A binder for a flavin reductase domain protein (an FMN-binding protein from Actinomycetes) faced a mixed surface: greasy side chains on strands, which reward burial, lay among polar groups that are costly to bury without a partner. No design here was made or tested, and all structures and binding effects were computed.

Target sequence: MNESDFRQAISQFASGVTVVTARAGRRSYGMTLSAMTSLSLEPPALLICVNRKVPTEQAITASGVFAVNVLADYQERLARKFAKPADDKFDGVDVEYTRHGVPLLRGALGHFECTVRERMSGGSHSIFIGHVDAARVYDRRPLVYHGAGFGDFYGRVRSAIPVPDHVPPPTGVGAFFSS

Starting 94-residue minibinder: MTDEEEREEADRLLREGARELREGIRELRAAMRERGLRGDPEARALLDRTIIMEAAIKLLRKAARNGELRLEDARHFVREARRVLRRAAEFRRR

The two are predicted to dock like this:
Amino acid sequence: MNESDFRQAISQFASGVTVVTARAGRRSYGMTLSAMTSLSLEPPALLICVNRKVPTEQAITASGVFAVNVLADYQERLARKFAKPADDKFDGVDVEYTRHGVPLLRGALGHFECTVRERMSGGSHSIFIGHVDAARVYDRRPLVYHGAGFGDFYGRVRSAIPVPDHVPPPTGVGAFFSS
Amino acid sequence: MTDEEEREEADRLLREGARELREGIRELRAAMRERGLRGDPEARALLDRTIIMEAAIKLLRKAARNGELRLEDARHFVREARRVLRRAAEFRRR
């Protein structure tokens, strides 16, 4: 993956909603992320923070691979579905797979395919540093938080800080650029 | 302390830790530039670790605001961040 593709993909994440996906054994796992941020453009790397008690965390730890799915504006159903604990999260979900069997949510605004470089302890959470093996961005609008419309897992949309693509400001997910 | 008060205190501690880490990054970069140490393996490792800690603490703030991080976990992580900052400060003084 080239640096330009990663830069373009991570800029779309700045105000979006994401779902991390993983595979361990024959099962697929996923959860709506509480946070992701870029770490580096060269080499391309990002961080995610995942609660240790969530099965998705265990799958990432066991397999050493994961994907981050940046959701499109029409995918609020997937954001809600992956925010809740459930055994059948992928039932009825349209996916494709990486070469490592990690599910990619079809229709997403973009994907980051990652290999774990390091797992750090944040107490109740694991922080995974992922090398970005591939990134893709599609011509779609991002799903963002806004008020009562998404209720249970969304916060308020903040006043705009200028963003390159006119996407509304982040809703409490940090949009970090690498140093 | 109520659950909401714990969430607010955890977020406050992590915000303070993030500020300290940003300052440490600036100070370490300045020292590396002034002393020609950009290629020094120890300096690079300290800088990289400090940058990683700052990125991680910002992610943990989100967990804290969502009630997903215990106050004690926030305290523990800030202590770890401060250990990294002490190592960076010791390096700068050599």
């Amino acid at each position: 993956m080239n640096e330009s593709d990663f830069r373009q993909a991570i800029s779309q994440f700045a105000s979006g909603v994401t779902v991390v996906t993983a595979r361990a054994g024959r099962r697929s796992y996923g959860m709506t992320l509480s946070a992701m941020t870029s770490l580096s453009l060269e080499p391309p790397a990002l961080l995610i923070c995942v609660n240790r008690k969530v099965p998705t965390e265990q799958a990432i730890t066991a397999s050493g691979v994961f994907a981050v799915n940046v959701l499109a504006d029409y995918q609020e159903r997937l954001a809600r579905k992956f925010a809740k604990p459930a055994d059948d999260k992928f039932d009825g979900v349209d996916v494709e797979y990486t070469r490592h069997g990690v599910p990619l949510l079809r229709g997403a605004l973009g994907h980051f395919e990652c290999t774990v470089r390091e797992r750090m302890s944040g107490g109740s959470h694991s922080i995974f540093i992922g090398h970005v093996d591939a990134a893709r961005v599609y011509d779609r609008r991002p799903l963002v938080y806004h008020g009562a419309g998404f209720g249970d897992f969304y916060g308020r949309v903040r006043s705009a800080i200028p963003v390159p693509d006119h996407v509304p400001p982040p809703t409490g997910v940090g949009a970090f650029f690498s140093s | 302390m109520t659950d909401e008060e714990e969430r607010e205190e955890a977020d406050r501690l992590l915000r303070e830790g993030a500020r300290e880490l940003r300052e440490g990054i600036r100070e370490l970069r300045a020292a590396m530039r002034e002393r020609g140490l950009r290629g020094d393996p120890e300096a690079r490792a300290l800088l990289d670790r400090t940058i990683i800690m700052e990125a991680a603490i910002k992610l943990l703030r989100k967990a804290a605001r969502n009630g997903e991080l215990r106050l004690e976990d926030a305290r523990h992580f800030v202590r770890e961040a401060r250990r990294v900052l002490r190592r960076a400060a010791e390096f700068r003084r050599r």

Initially, the binder's second helix laid Ile52, Ala55, Ala56, Leu59 and Leu60 against the target's strands, while Asp73 and Phe77 of its third helix met the target's Gly122–Ser124 loop.

Round one brought L59Q/K62R, which was predicted to help binding. In the second helix, Leu59 had packed on the target's Ala35–Thr37 and Leu47–Cys49. Gln59 still touched Leu47 and Cys49, but also hydrogen-bonded to their backbone and to Thr37. Arg62 gave up lysine's packing on the target's Ser34 and Ala35, and binder Ala55 loosened from Leu47. Satisfying polar groups with an amide plausibly explained the gain, though neither edit was isolated. The pair became the current lead.

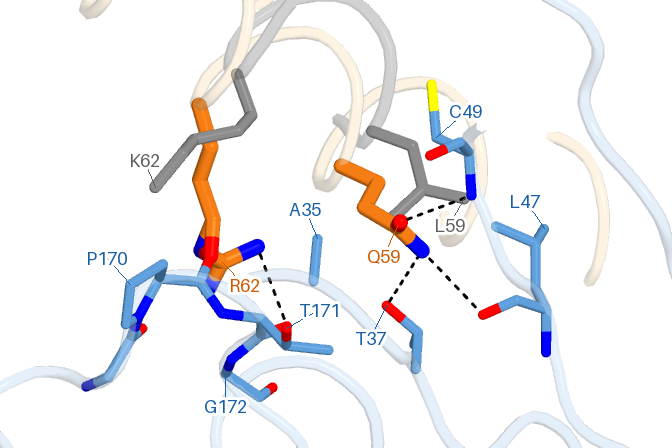
L59Q/K62R near target Ala35, Thr37, Leu47 and Cys49, with old side chains gray, new ones orange and target residues blue. The close-ups each come from a single predicted structure, whose polar contacts are dashed; the description keeps to bonds found in a majority of the models.

Within the binder's second helix, the R49S/E54A change sharply decreased predicted affinity, leaving no reliable pose. Arg49 had formed a salt bridge with the target's Glu118, while Glu54 had no steady partner. Serine may have been too short to reach the target, but the edits could not be separated, and both were dropped.

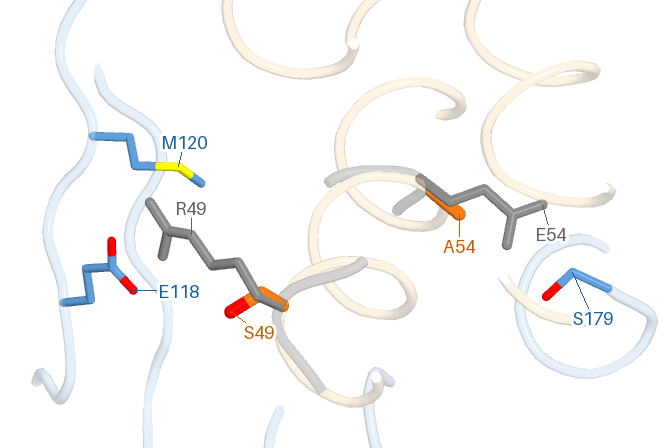
R49S/E54A laid onto the earlier pose, near target Glu118 and Met120.

Once M53Q was made, the modelled interaction was severely undermined, and the edit was discarded. Met53, in the same helix, had only brushed the target's Met120, yet the variant found no convincing placement. A polar amide perhaps suited that greasy neighbor poorly.

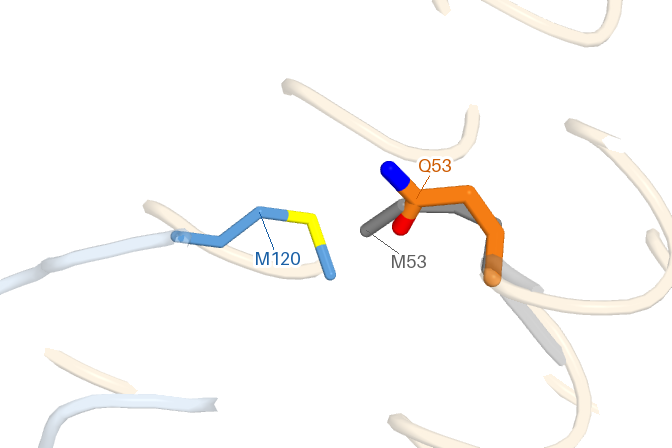
M53Q laid onto the earlier pose, beside target Met120.

As for A55M, this binder was expected to bind far more loosely and was set aside. Ala55 had faced the target's Thr37, Leu39 and Leu47 from the second helix, just grazing them. With methionine no dependable pose emerged, suggesting too little room for a long side chain.

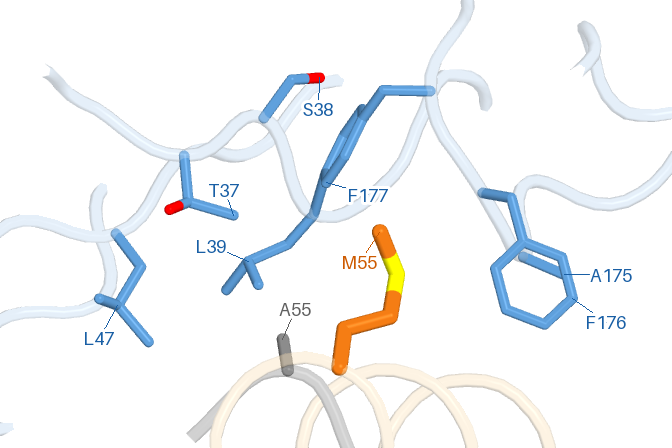
A55M with target Thr37, Leu39 and Leu47.

Computationally, the binder carrying R65E bound favorably compared with the current lead, and replaced it. Neither arginine nor glutamate held a steady target contact from this position in the loop after the second helix, so contacts did not explain the benefit of reversing the charge.

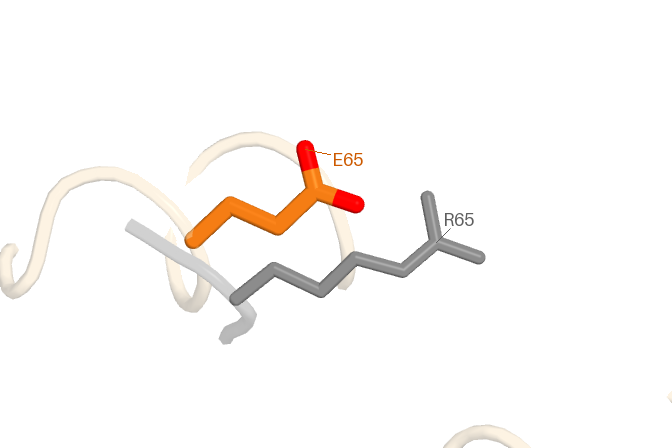
R65E, with no target residue close enough to draw.

The L69D variant showed better predicted binding and was carried forward. Leu69, in the same loop, had packed on the target's His125, whereas Asp69 had no steady partner. The binder shifted, and its Leu60 left the target's Ile127. Its first helix gained salt bridges, from Asp11 to target Arg7 and from Arg15 to target Glu3, although Asp11 also neared the like-charged Glu3. The gain may have come from this repositioning.

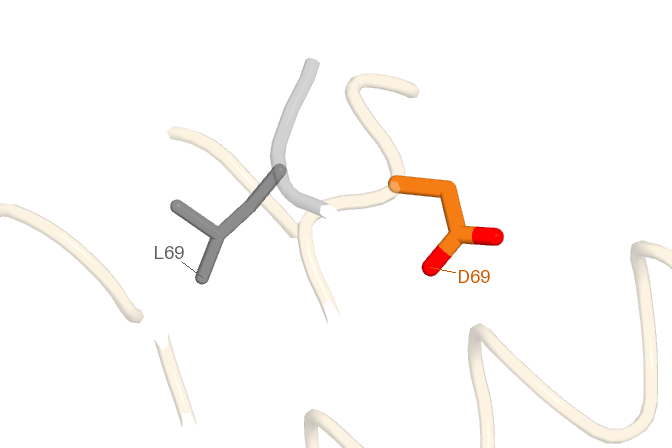
L69D with the old binder laid onto the new pose and no target residue in range.

The next round tried R61E, which helped modelled binding and joined the current lead. Both side chains merely skimmed the target's Phe6 from the second helix. Elsewhere, binder Asp69 formed a salt bridge with target Lys53 and binder Arg15 packed on Phe6, while the third helix lost some contact with target Ser121 and Gly122. The effect was probably indirect.

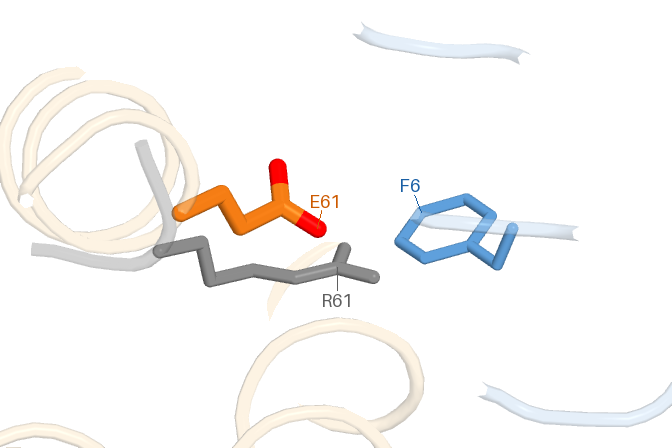
R61E beside target Phe6.

The Q59L/E65R/D69L change, which restored three starting residues, greatly decreased predicted affinity and was not kept. Gln59 had hydrogen-bonded to the target's Thr37, Glu65 had come to rest on its His125, and Asp69 had paired with its Lys53. Removing these together left no trustworthy pose, though each one's share remained unknown.

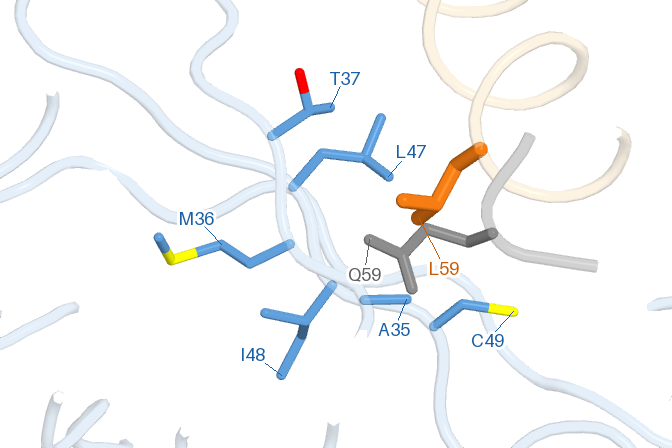
Q59L among target Ala35–Thr37 and Leu47–Cys49.

With E8R/Q59R/A63Q in place, the computed interaction was badly weakened, and the current lead stood. Glu8 in the first helix had touched the target's Glu3, and loop residue Ala63 had grazed its His125. No credible pose survived. Forcing a long, charged arginine into the snug site of Gln59 was a likely cause, but the other edits may have contributed.

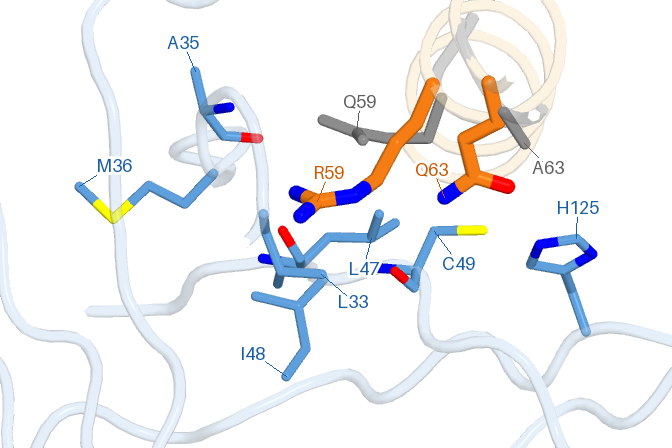
Q59R/A63Q laid onto the earlier pose, near target Met36, Leu47, Cys49 and His125.

Regarding M53F, the binder was predicted to hold the target about as well as the current lead did, so Met53 stayed. Phenylalanine packed more fully on the target's Met120, and binder Glu4 gained a salt bridge with target Arg7, without net benefit. Together with M53Q, this suggested that nonpolar character mattered more here than shape.

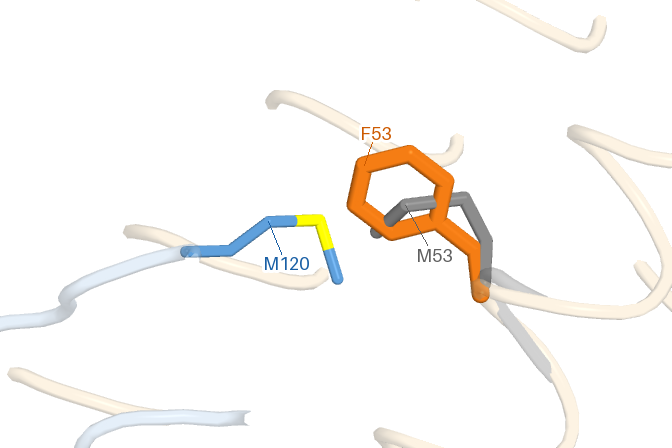
M53F beside target Met120.

In the calculations, the binder carrying R29K bound comparably to the current lead, which was retained. This first-helix position kept its positive charge and had no steady target contact either way.

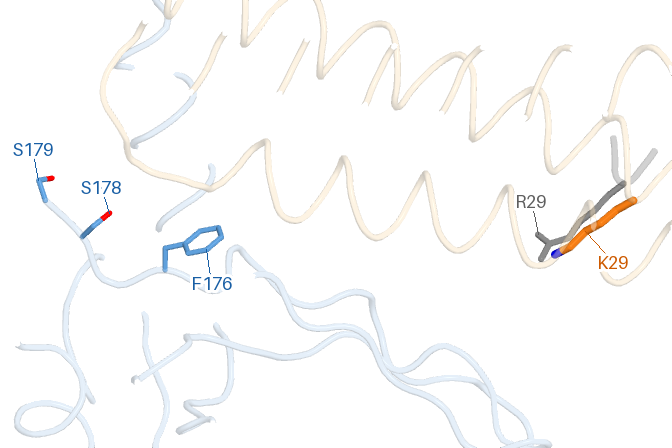
R29K with target Phe176, Ser178 and Ser179.

The R49Q/L60Q/E65F variant showed improved predicted binding and became the current lead. The pose shifted, and where Glu65 had lain on the target's His125, Phe65 packed against its Val17, Thr32, Ser34, Tyr145 and Phe150, a largely nonpolar patch suited to an aromatic ring. Gln49 traded the Glu118 salt bridge for packing on Met120, showing that the bridge was dispensable in this setting. Gln60 touched His125 more lightly than leucine had. Binder Met53, Ala56 and Asp73 gained contacts with target Ile127, Leu47 and His125, respectively, while the salt bridges from binder Asp11 and Arg15 disappeared. The ring looked important, but this round alone could not apportion credit.

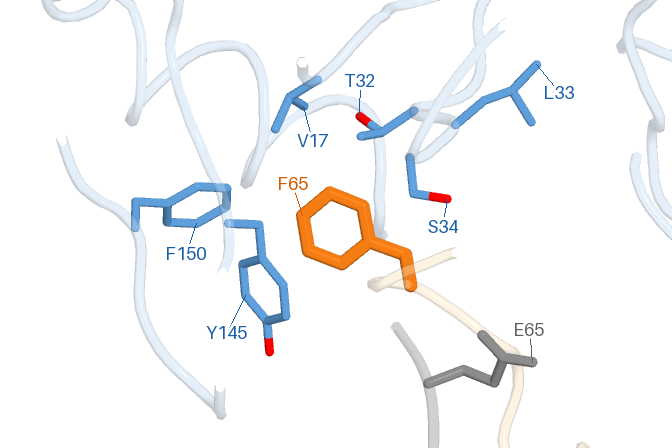
E65F with the old binder laid onto the new pose, among target Val17, Thr32, Ser34, Tyr145 and Phe150.

Then came R62V, which hurt predicted binding greatly and was rejected. Arg62, at the end of the second helix, had only just reached the target's Ala14. Valine made no steady contact, and the pose moved. So slight a contact hardly explained the loss; valine's weak helix preference may have played a part.

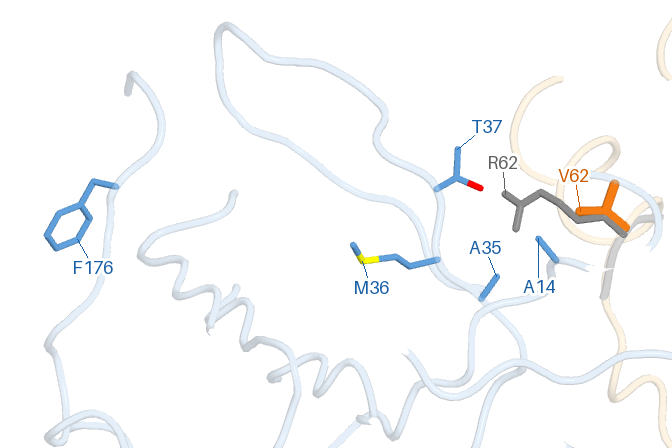
R62V near target Ala14, Ala35, Met36 and Thr37.

The R62K change decreased modelled affinity, though less drastically, and Arg62 stayed. Lysine preserved the charge but also lost the touch on the target's Ala14. Charge alone seemed insufficient, hinting that arginine's reach or flat guanidinium group mattered.

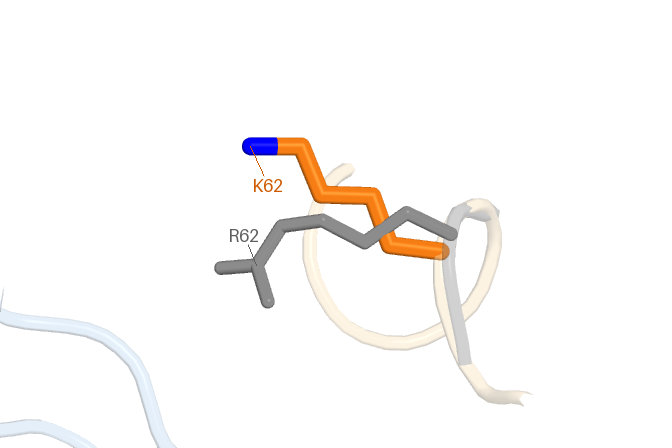
R62K with the old binder laid onto the new pose and no target residue nearby.

Once F65L was made, the predicted interaction was weakened, so Phe65 was kept. The ring had packed on the target's Val17, Thr32, Ser34, Tyr145 and Phe150, whereas leucine only grazed Ser34. This single edit supported the inference that the patch needed more than a hydrophobic side chain, probably a broad aromatic one.

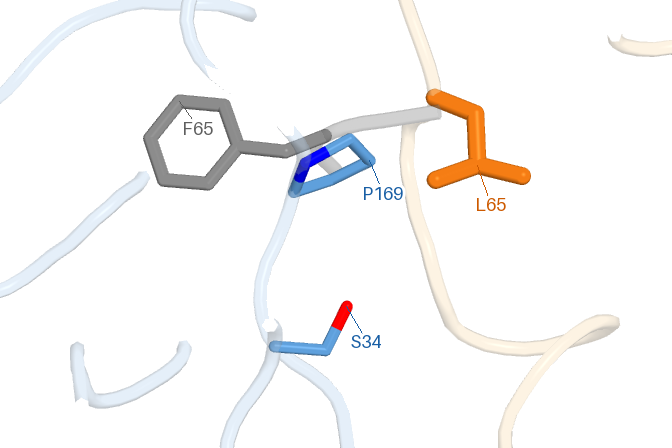
F65L with the old binder laid onto the new pose, near target Ser34 and Pro169.

The best design overall was the one from round twelve, which differed from the start by R49Q/L59Q/L60Q/R61E/K62R/R65F/L69D. It was predicted to bind far better than the start, with a confidently modelled interface.

Final sequence: MTDEEEREEADRLLREGARELREGIRELRAAMRERGLRGDPEARALLDQTIIMEAAIKQQERAAFNGEDRLEDARHFVREARRVLRRAAEFRRR

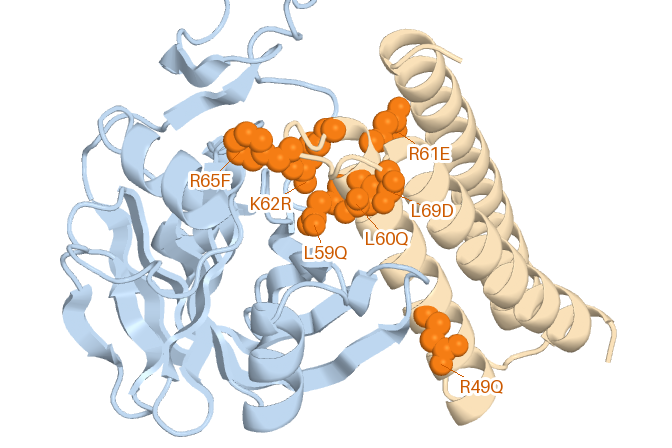
The final complex, with the target pale blue, the binder pale orange and side chains differing from the start as orange spheres.

For this target, the predictions favored an aromatic ring at binder position 65, against the target's Val17, Tyr145 and Phe150, with the neighboring Ala64 backbone hydrogen-bonding to Ser34. They favored glutamine at 59, bonding to Thr37 and the backbone of Leu47 and Cys49. Nonpolar Ile52, Met53 and Ala56 covered the target's Leu47, Met120, Ile127 and Ile129, with Gln49 also on Met120. From the third helix, Asp73 hydrogen-bonded to Ser124, while His76, Phe77 and Glu80 packed along the Ser121–His125 stretch. Arg62, Glu61 and Asp69 were preferred for less direct reasons. The predictions argued against bulk at 55, a polar amide at 53, valine or lysine at 62 and leucine at 65 and, less certainly because they came with other edits, against serine at 49 and leucine or arginine at 59.